# Designing an antibody against a sulfur carrier protein, one change at a time

The target is the bacterial molybdopterin synthase sulfur carrier subunit, a small protein that supplies sulfur for building the molybdenum cofactor. The binder is an antibody Fv, one heavy-chain and one light-chain variable domain.

Target sequence: MVEAKVQFFGPVRGIVRKKEQIVVLDDGATLRGLLEELGRSNGPEFQCYIVVEGATLNPALLVALNGQSVDRIQNLDTPLPHGSVVDVMLAVPIKGG

Starting binder: VH: QVQLVETGGGLVQPGGSLRLSCEASEISSGLTLNTWVRQAPGKGLEWVSLITNRGLTQLSDSLKGRFTVSRDNSKNTMNLEMNSLRAGDTAVYYCARGTFSGNRLTAVWGQGTTVTVSS VL: AIQLTQSPSSLSASVGDRVTITCQATHDVLDDLNWYQQKPGKAPKLLIYDADKLQTGVPSRFSGSGFGTTFTFTISSLQPEDIATYFCHQTYLLPFIFGPGTKVEIK

Predicted complex (target, then binder):
């Protein structure tokens, strides 16, 4: 099992209604798997930002893995070490809830 | 400690254009928002724009169409293109970097560059 | 968009006095409310983030509290170097706007 701590910053907190979340995934899990689980657990408004159209991450979603920015979709296949810290922010106006 | 330096301010006539630049001493890491904030003489702070590490830009609604924000990734430089300038654009323009990491917010500001729009 | 108001707009107090400034938001911003100090001719400096957390190197006489729409900033014992304008700043929703400021003076 891989355990990761997800931390939310800025406007995304208005969607997920929490500052952090612990996620437990199967061995060999990647950042992509983590983001998909976050989409499932945090409802459709957040999930729409995780949806990968042709393997494209929404440009408004900012992610860092253990302090390193994840700027490109190919970095989503990075294996998650156990105990990873993943920082997540949405940099868009949040409309009407 | 990252340092931010604004350049490009000056005196310009109404209707003119200026290009401001914000140069950072370090490349952004983590979740970072780079912003322009202005302050007219004797007034408060007004958010102008931001740009993310992924290149997403947002501008104040009142400045859309006249201002554009961009970055040069190779030089860690953020630019503010200002067109059709008005007297109301007279201000000190600051760049600022907000970094979110590990439940903390840190903020670094430049010294500001002065834009004066007068006839 | 979210509007921020501050009260009072200015105040004058003696060294050693307790100073209290309030910030009101038109919308719930949770604890994503920060406080900045700006001295004349200088860039703003972050003092408090997430409503009540002190930035590194900020003296303990500064404090903040609040959640939702009402926030308070306090200087427990005003010092001469605290002459400045203080701004609240929300980082919950874009645009990340600032309050109008509270000017603090001695005497």
């Amino acid at each position: 099992m891989v355990e990761a701590k997800v931390q939310f910053f800025g406007p995304v907190r208005g969607i997920v209604r929490k500052k952090e979340q612990i996620v437990v995934l199967d061995d060999g899990a990647t950042l992509r798997g983590l983001l998909e689980e976050l989409g499932r657990s945090n409802g459709p408004e957040f999930q729409c930002y995780i949806v990968v159209e042709g393997a494209t991450l929404n440009p408004a979603l900012l992610v860092a893995l253990n302090g390193q920015s994840v700027d490109r979709i190919q970095n989503l296949d990075t294996p998650l070490p156990h105990g990873s810290v993943v920082d997540v922010m949405l940099a868009v106006p949040i409309k009407g809830g | 400690q990252v340092q931010l330096v604004e350049t490009g301010g000056g005196l310009v006539q109404p209707g003119g254009s200026l290009r401001l630049s914000c140069e950072a001493s370090e490349i952004s890491s983590g979740l970072t928002l780079n912003t322009w904030v202005r302050q007219a003489p004797g007034k408060g702070l007004e958010w102008v724009s931001l740009i993310t590490n992924r290149g997403l830009t947002q501008l104040s609604d009142s400045l859309k169409g006249r201002f554009t924000v961009s970055r040069d990734n190779s030089k860690n430089t953020m630019n503010l293109e200002m067109n059709s300038l008005r007297a109301g654009d007279t201000a000190v323009y600051y760049c600022a970097r907000g970094t979110f990491s590990g439940n903390r917010l840190t903020a670094v500001w430049g010294q500001g560059t002065t834009v004066t729009v007068s006839s | 968009a979210i509007q921020l108001t501050q009260s009072p707009s200015s105040l004058s107090a003696s060294v050693g006095d307790r100073v209290t400034i309030t910030c009101q938001a038109t919308h719930d911003v949770l604890d994503d409310l920060n406080w900045y100090q700006q001295k004349p001719g200088k860039a703003p400096k972050l003092l408090i983030y997430d409503a009540d957390k002190l930035q590194t190197g900020v003296p303990s006489r500064f404090s903040g509290s609040g959640f939702g729409t009402t926030f308070t900033f306090t200087i427990s014992s005003l010092q001469p170097e605290d002459i400045a304008t203080y701004f609240c700043h929300q980082t919950y929703l874009l645009p990340f706007i600032f309050g109008p400021g509270t000017k603090v003076e001695i005497k």

Residues are numbered sequentially along each chain. Every structure and every outcome here is computed from a model, not measured at the bench.

In the starting model, heavy-chain Leu31 and Leu33 lie against a greasy strand surface on the target that includes Leu62, Val63 and Met89. Heavy-chain Arg54 reaches the target's 57–62 stretch, and heavy-chain Phe100 meets target Phe9 and Met89. On the light chain, Asp31, Asp32 and Asp50 pair with target Lys19 and Arg13, while Leu93 and Leu94 cover the target's tail near Val92 and Ile94. The starting design is the first incumbent; each mutant is compared with the incumbent of its moment.

## 1. Heavy-chain Q58W

Heavy-chain Gln58, in CDR-H2, rests against target Pro93. Does a large aromatic ring do more there?

The change is predicted to be neutral, and the incumbent stays. Trp58 still meets Pro93 and no other target residue, so the extra size probably finds little new surface to cover.

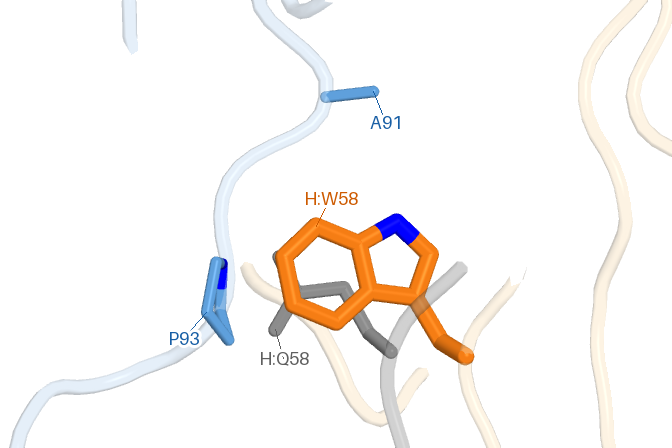
Heavy-chain Q58W, with the old side chain in gray, the new one in orange and target residues Ala91 and Pro93 in blue. Here and below, any dashes link polar atoms that lie close in one sampled model; the text counts only contacts that most of the models share.

## 2. Heavy-chain R54Y

The side chain of heavy-chain Arg54, in CDR-H2, hydrogen-bonds to the backbone of target Leu57, Asn58 and Leu61, and also lies against Pro59 and Leu62. Can a tyrosine replace it?

The mutant underperforms the incumbent in silico and is set aside. Tyr54 touches Leu62 and Val70 and hydrogen-bonds to the backbone of Val63, while light-chain Leu93 picks up Pro11. The likely cost is the lost polar contact with the 57–61 stretch.

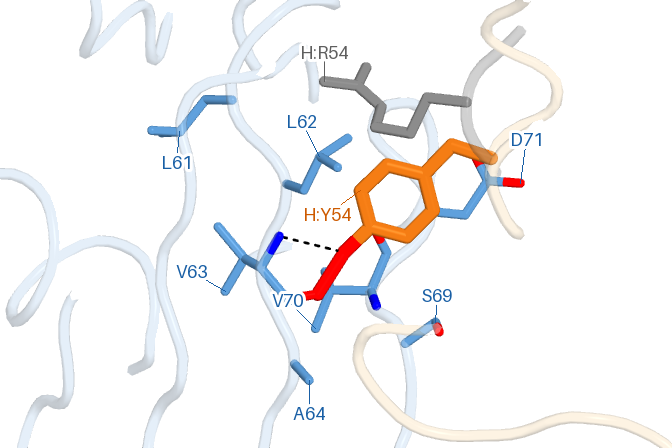
Heavy-chain R54Y beside target residues Leu61, Leu62, Val63, Ala64, Ser69, Val70 and Asp71.

## 3. Heavy-chain G30L

Heavy-chain Gly30, in CDR-H1, has no side chain; its backbone hydrogen-bonds with target Gly67 and Ser69. What happens when it gains a greasy side chain?

The change is predicted to be deleterious, so Gly30 remains. Leu30 leans on Gly67, but both of the glycine's hydrogen bonds disappear. Neighboring Ser29 makes a backbone bond with Ser69, and Leu31 loses Val88. The added bulk probably disturbs a close backbone fit.

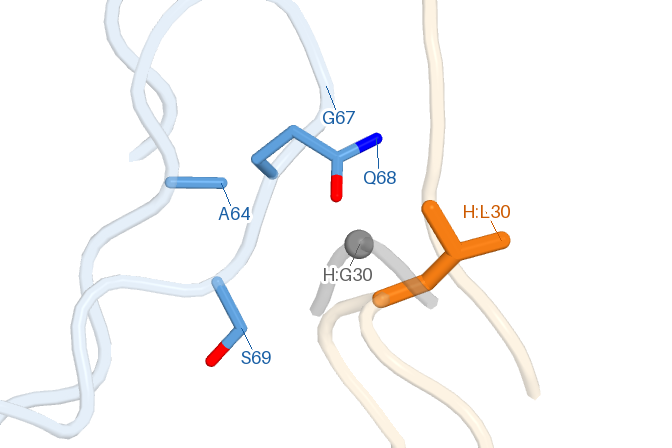
Heavy-chain G30L beside target residues Ala64, Gly67, Gln68 and Ser69.

## 4. Heavy-chain L31I

Heavy-chain Leu31, in CDR-H1, touches target Leu62, Val63, Ala64, Asp87, Val88 and Met89. Isoleucine is equally greasy and has the same number of atoms, but branches closer to the backbone. Does that matter?

In the model it does: the mutant outperforms the incumbent in silico and replaces it. Ile31 keeps every contact except Ala64. Ser29 gains a backbone bond with target Ser69, while light-chain Asp50 loses its salt bridge with Arg13. The contact list alone doesn't explain the gain; a better match of shape is a reasonable guess.

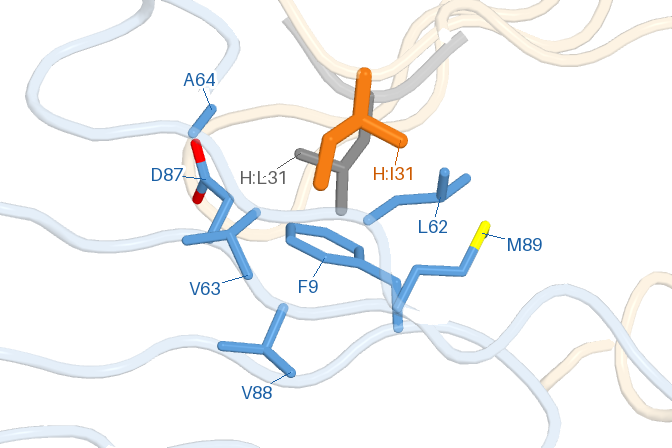
Heavy-chain L31I beside target residues Phe9, Leu62, Val63, Ala64, Asp87, Val88 and Met89.

## 5. Heavy-chain R54Y, with Ile31 in place

Arg54 still hydrogen-bonds to the backbone of target Leu57, Asn58 and Leu61, and now also touches Asp71. Does tyrosine fare differently beside the new isoleucine?

No: the modelled interaction again gets weaker, and the incumbent keeps Arg54. Tyr54 meets Leu62, Val70 and Arg72 and hydrogen-bonds to the backbone of Val63 and Val70, while heavy-chain Asn53 bonds to Ser69. As before, the new contacts seem not to repay the loss of those around residues 57–61.

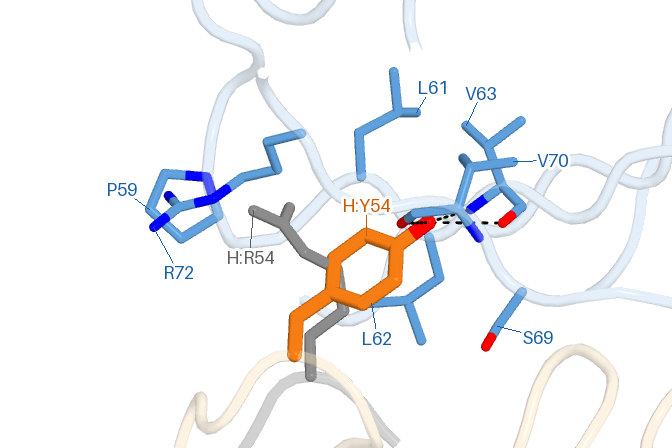
Heavy-chain R54Y beside target residues Pro59, Leu61, Leu62, Val63, Ser69, Val70 and Arg72.

## 6. Heavy-chain I31A/T52Q with light-chain D50G/L94G

Heavy-chain Ile31 covers the greasy strands, and heavy-chain Thr52 touches target Leu62. Light-chain Asp50 has no steady partner in this incumbent, and light-chain Leu94 covers Ala91, Val92 and Pro93. Can all four change together?

The mutant is predicted to be far worse and is dropped. Ala31 keeps only Leu62, and Gly94 keeps only a backbone bond with Ala91; Gln52 still touches Leu62. Losing so much greasy surface is a plausible cause, but the four effects can't be separated.

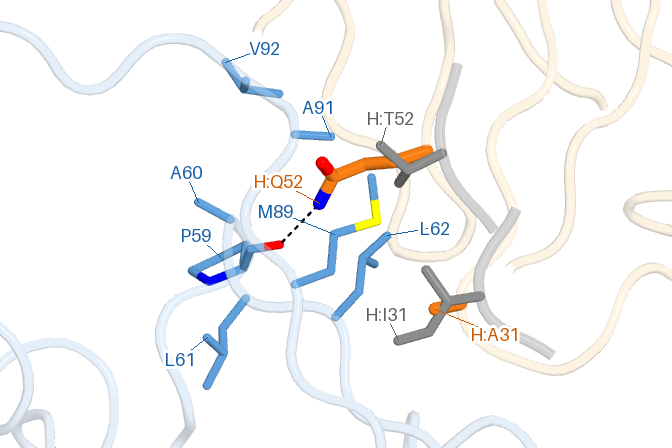
Heavy-chain I31A/T52Q beside target residues Pro59, Ala60, Leu61, Leu62, Met89, Ala91 and Val92.

## 7. Heavy-chain T52V

Heavy-chain Thr52 touches target Leu62. Valine is nearly the same size but swaps the hydroxyl for a methyl. Is that a harmless trade?

It is predicted to be strongly harmful, so Thr52 stays. Val52 still touches Leu62, yet its surroundings shift: Ile31 loses Val63, Ser29 loses its bond with Ser69, and heavy-chain Arg54 sits near the like-charged target Arg72. The missing hydroxyl may be what unsettles the loop, though the contacts don't prove it.

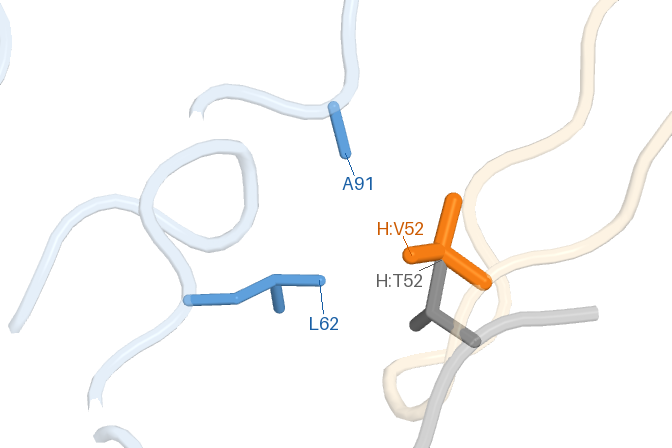
Heavy-chain T52V beside target residues Leu62 and Ala91.

## 8. Heavy-chain G30N/L33Y/T52S with light-chain Y92W

Heavy-chain Gly30 now only grazes target Gly67 and Ser69, Leu33 covers Met89, and Thr52 touches Leu62. Light-chain Tyr92 sits on Gly10 and Pro11. How does the quartet perform?

It underperforms the incumbent by a wide margin in silico. Trp92 spreads onto Arg13 and Gly14 as well, but Tyr33 has no steady target contact and light-chain Leu30 loses Arg13. Asn30 and Ser52 touch what their predecessors touched. The loss at Met89 may contribute; no single change can be blamed.

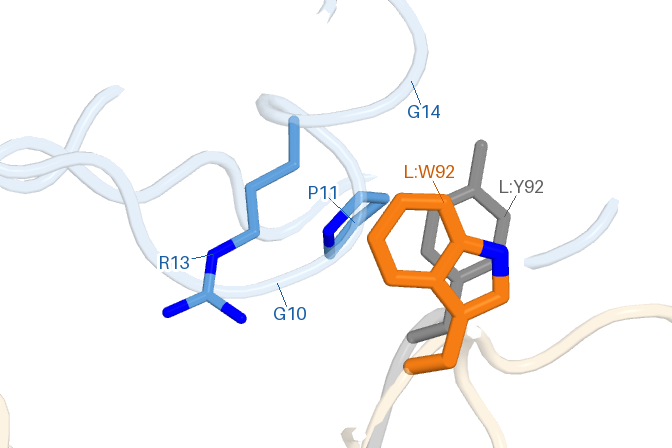
Light-chain Y92W beside target residues Gly10, Pro11, Arg13 and Gly14.

## 9. Light-chain L93G

Light-chain Leu93, in CDR-L3, rests on target Pro11. How much does the design depend on that side chain?

Very little, it seems: the change is predicted to be neutral, and the incumbent stands. Gly93 only grazes Pro11, Val92 and Ile94, and heavy-chain Ser29 loses its bond with Ser69. Tyr92 now reaches Ile94, which may compensate.

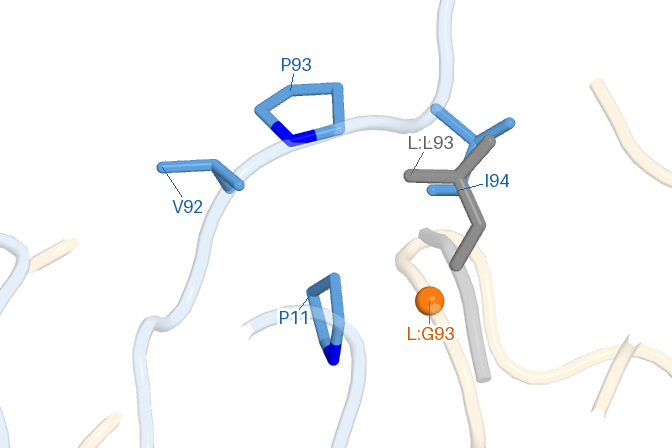
Light-chain L93G beside target residues Pro11, Val92, Pro93 and Ile94.

## 10. Heavy-chain R104K

Heavy-chain Arg104, in CDR-H3, lightly brushes target Phe9. Does it matter which positive residue sits here?

The mutant is predicted to be level with the incumbent, which stays. Lys104 brushes Phe9 just as lightly. With the charge kept and so little contact at stake, a flat result is unsurprising.

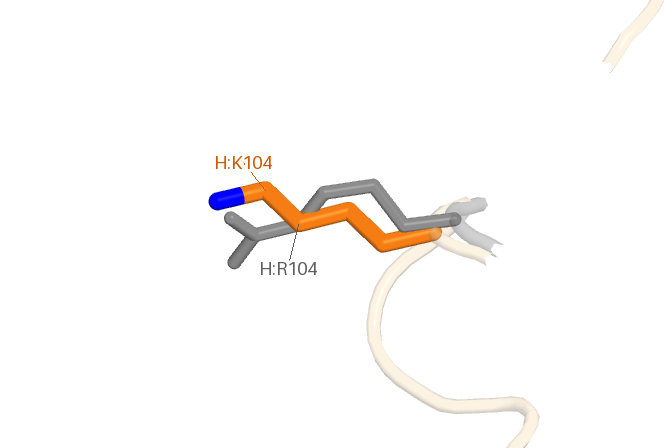
Heavy-chain R104K, with no target residue close enough to be drawn.

## 11. Light-chain D28L

Light-chain Asp28, in CDR-L1, has no steady contact with the target. Does trading its charge for a greasy side chain change anything?

The modelled interaction holds steady, and Asp28 remains. Leu28 finds no steady partner either, so the position probably lies too far out to matter much.

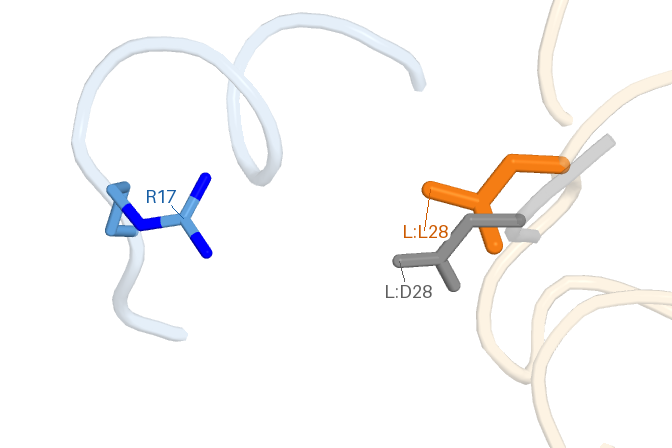
Light-chain D28L beside target residue Arg17.

## 12. Heavy-chain N53W

Heavy-chain Asn53, in CDR-H2, lightly touches target Leu62, Ser69 and Asp71. Would a big aromatic ring make more of the same neighbors?

It makes more contact, yet the change is predicted to be deleterious and is rejected. Trp53 presses firmly on all three residues. Gly30 gains a backbone bond to Ser69 as Ser29 loses its own. A bulky, mostly greasy ring probably suits these polar surroundings poorly.

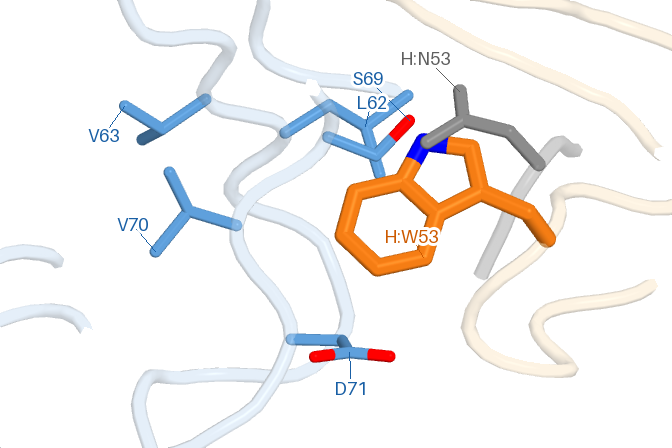
Heavy-chain N53W beside target residues Leu62, Val63, Ser69, Val70 and Asp71.

## 13. Light-chain Y92F

Light-chain Tyr92 lies on target Gly10 and Pro11. Phenylalanine keeps the ring and drops the hydroxyl. Is the hydroxyl needed?

Apparently not: the change is predicted to be harmless, though not an improvement, so Tyr92 stays. Phe92 settles on Gly14 instead. The aromatic ring probably supplies most of what this position offers.

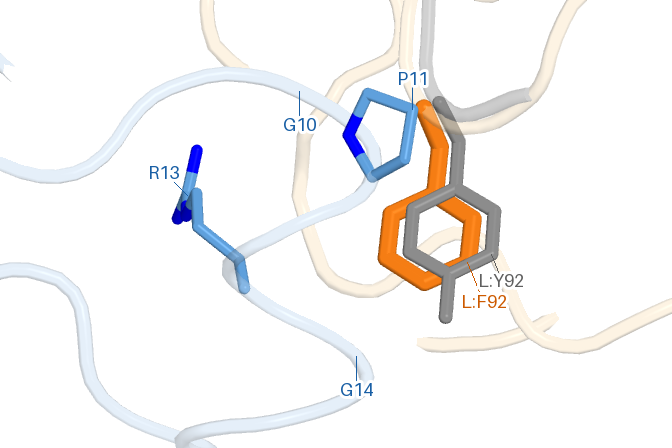
Light-chain Y92F beside target residues Gly10, Pro11, Arg13 and Gly14.

## 14. Heavy-chain I31F

Heavy-chain Ile31 touches target Leu62, Val63, Asp87, Val88 and Met89. Does a larger greasy side chain fill this site better?

The mutant underperforms the incumbent in silico. Phe31 gains Phe9 but loses Val88, keeping the other four. The ring is probably too large for a surface that the smaller isoleucine already matches.

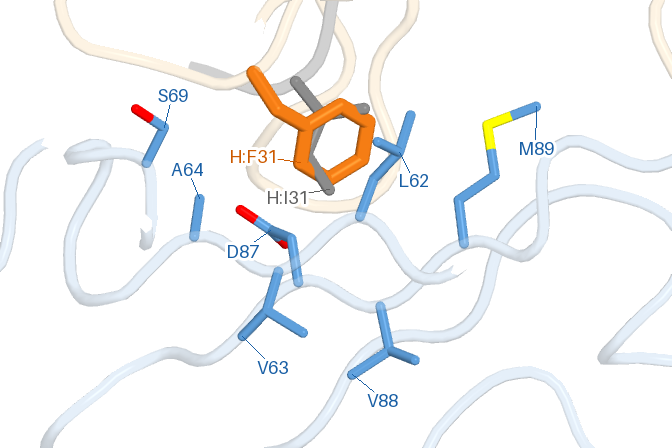
Heavy-chain I31F beside target residues Leu62, Val63, Ala64, Ser69, Asp87, Val88 and Met89.

## 15. Heavy-chain N53E/R54N/S101R/N103G

Asn53 makes light contact, and Arg54 bonds to the 57–61 backbone. In CDR-H3, Ser101 grazes target Phe9 and Asp87, while Asn103 bonds to Gln7 through its backbone and also to Glu20. What do four heavy-chain changes do at once?

Together they are predicted to be beneficial, and the mutant becomes the incumbent. Glu53 forms a salt bridge with target Arg72. Asn54 keeps one side-chain bond, to the backbone of Pro59. Arg101 bonds to the backbone of Asn66 and covers Gly67, and Gly103 keeps the backbone bond to Gln7. Light-chain Asp50 also regains Arg13. The new charge pairing is an attractive explanation, but the shares are unknown.

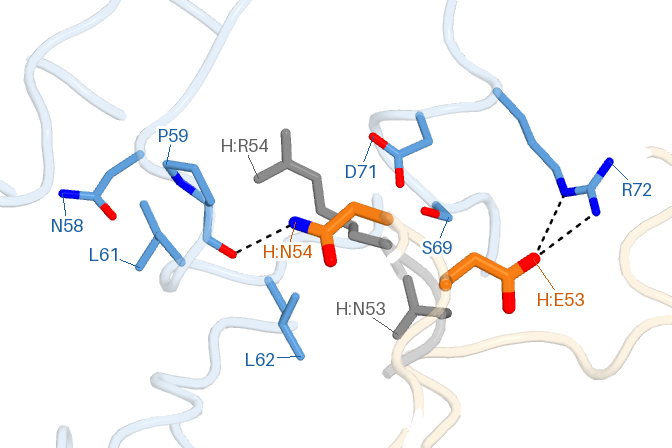
Heavy-chain N53E/R54N beside target residues Asn58, Pro59, Leu61, Leu62, Ser69, Asp71 and Arg72.

## 16. Heavy-chain G102D

Heavy-chain Gly102, in CDR-H3, offers only a backbone hydrogen bond to target Asp87. What does an acidic side chain add?

The modelled interaction gets stronger, and this mutant takes over as the incumbent. Asp102 keeps the backbone bond, forms a salt bridge with target Lys5 and touches Val85. Opposite charges meeting is the likely reason.

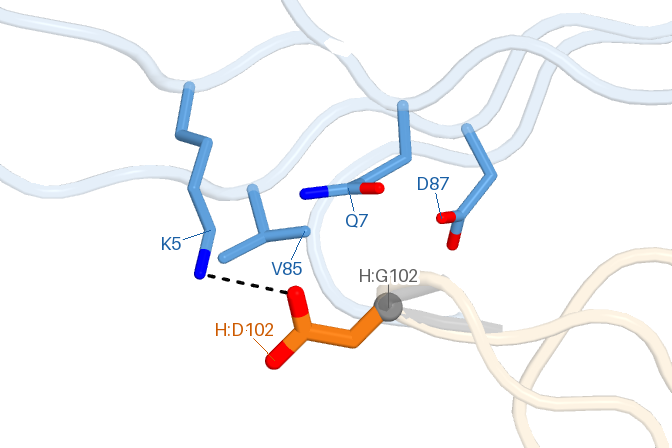
Heavy-chain G102D beside target residues Lys5, Gln7, Val85 and Asp87.

## The final design

The last mutant is the overall best, predicted to be far better than the start. It carries heavy-chain L31I/N53E/R54N/S101R/G102D/N103G; the light chain is unchanged.

Final binder: VH: QVQLVETGGGLVQPGGSLRLSCEASEISSGITLNTWVRQAPGKGLEWVSLITENGLTQLSDSLKGRFTVSRDNSKNTMNLEMNSLRAGDTAVYYCARGTFRDGRLTAVWGQGTTVTVSS VL: AIQLTQSPSSLSASVGDRVTITCQATHDVLDDLNWYQQKPGKAPKLLIYDADKLQTGVPSRFSGSGFGTTFTFTISSLQPEDIATYFCHQTYLLPFIFGPGTKVEIK

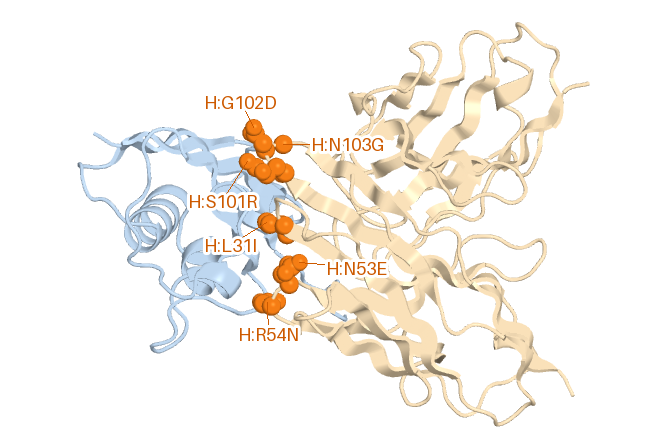
The whole final complex, with the target in pale blue, the binder in pale orange and the side chains that differ from the start as orange spheres.

## What this target wants from a binder

The predictions favor a greasy center with charges matched around it. At heavy-chain 31, facing Leu62, Val63 and Met89, isoleucine is preferred over leucine and phenylalanine; alanine appears only in a failed group. Leu33 and Phe100 also meet Met89, but neither is tested alone.

Around that center, the target's basic residues favor acidic partners. Asp102 facing Lys5 has the clearest support, because it is tested alone. Glu53 facing Arg72 is promising, but arrives with three other changes. Light-chain Asp31, Asp32 and Asp50 pair with Lys19 and Arg13 in the final model, though no trial isolates them.

Heavy-chain 52 favors threonine over valine, even where the greasy contact survives. Position 54 favors a polar side chain that can bond to the 57–61 stretch: tyrosine fails twice, whereas asparagine is accepted only as part of a group. Glycine at 30 is preferred over leucine.

What to avoid, then, is bulk for its own sake: larger side chains at heavy-chain 30, 31 and 53 all lose ground, and at 58 one gains nothing. Light-chain 28 and 93 and heavy-chain 104 tolerate the single changes tried, as does light-chain 92 when its ring is kept, so they look like freer places to vary.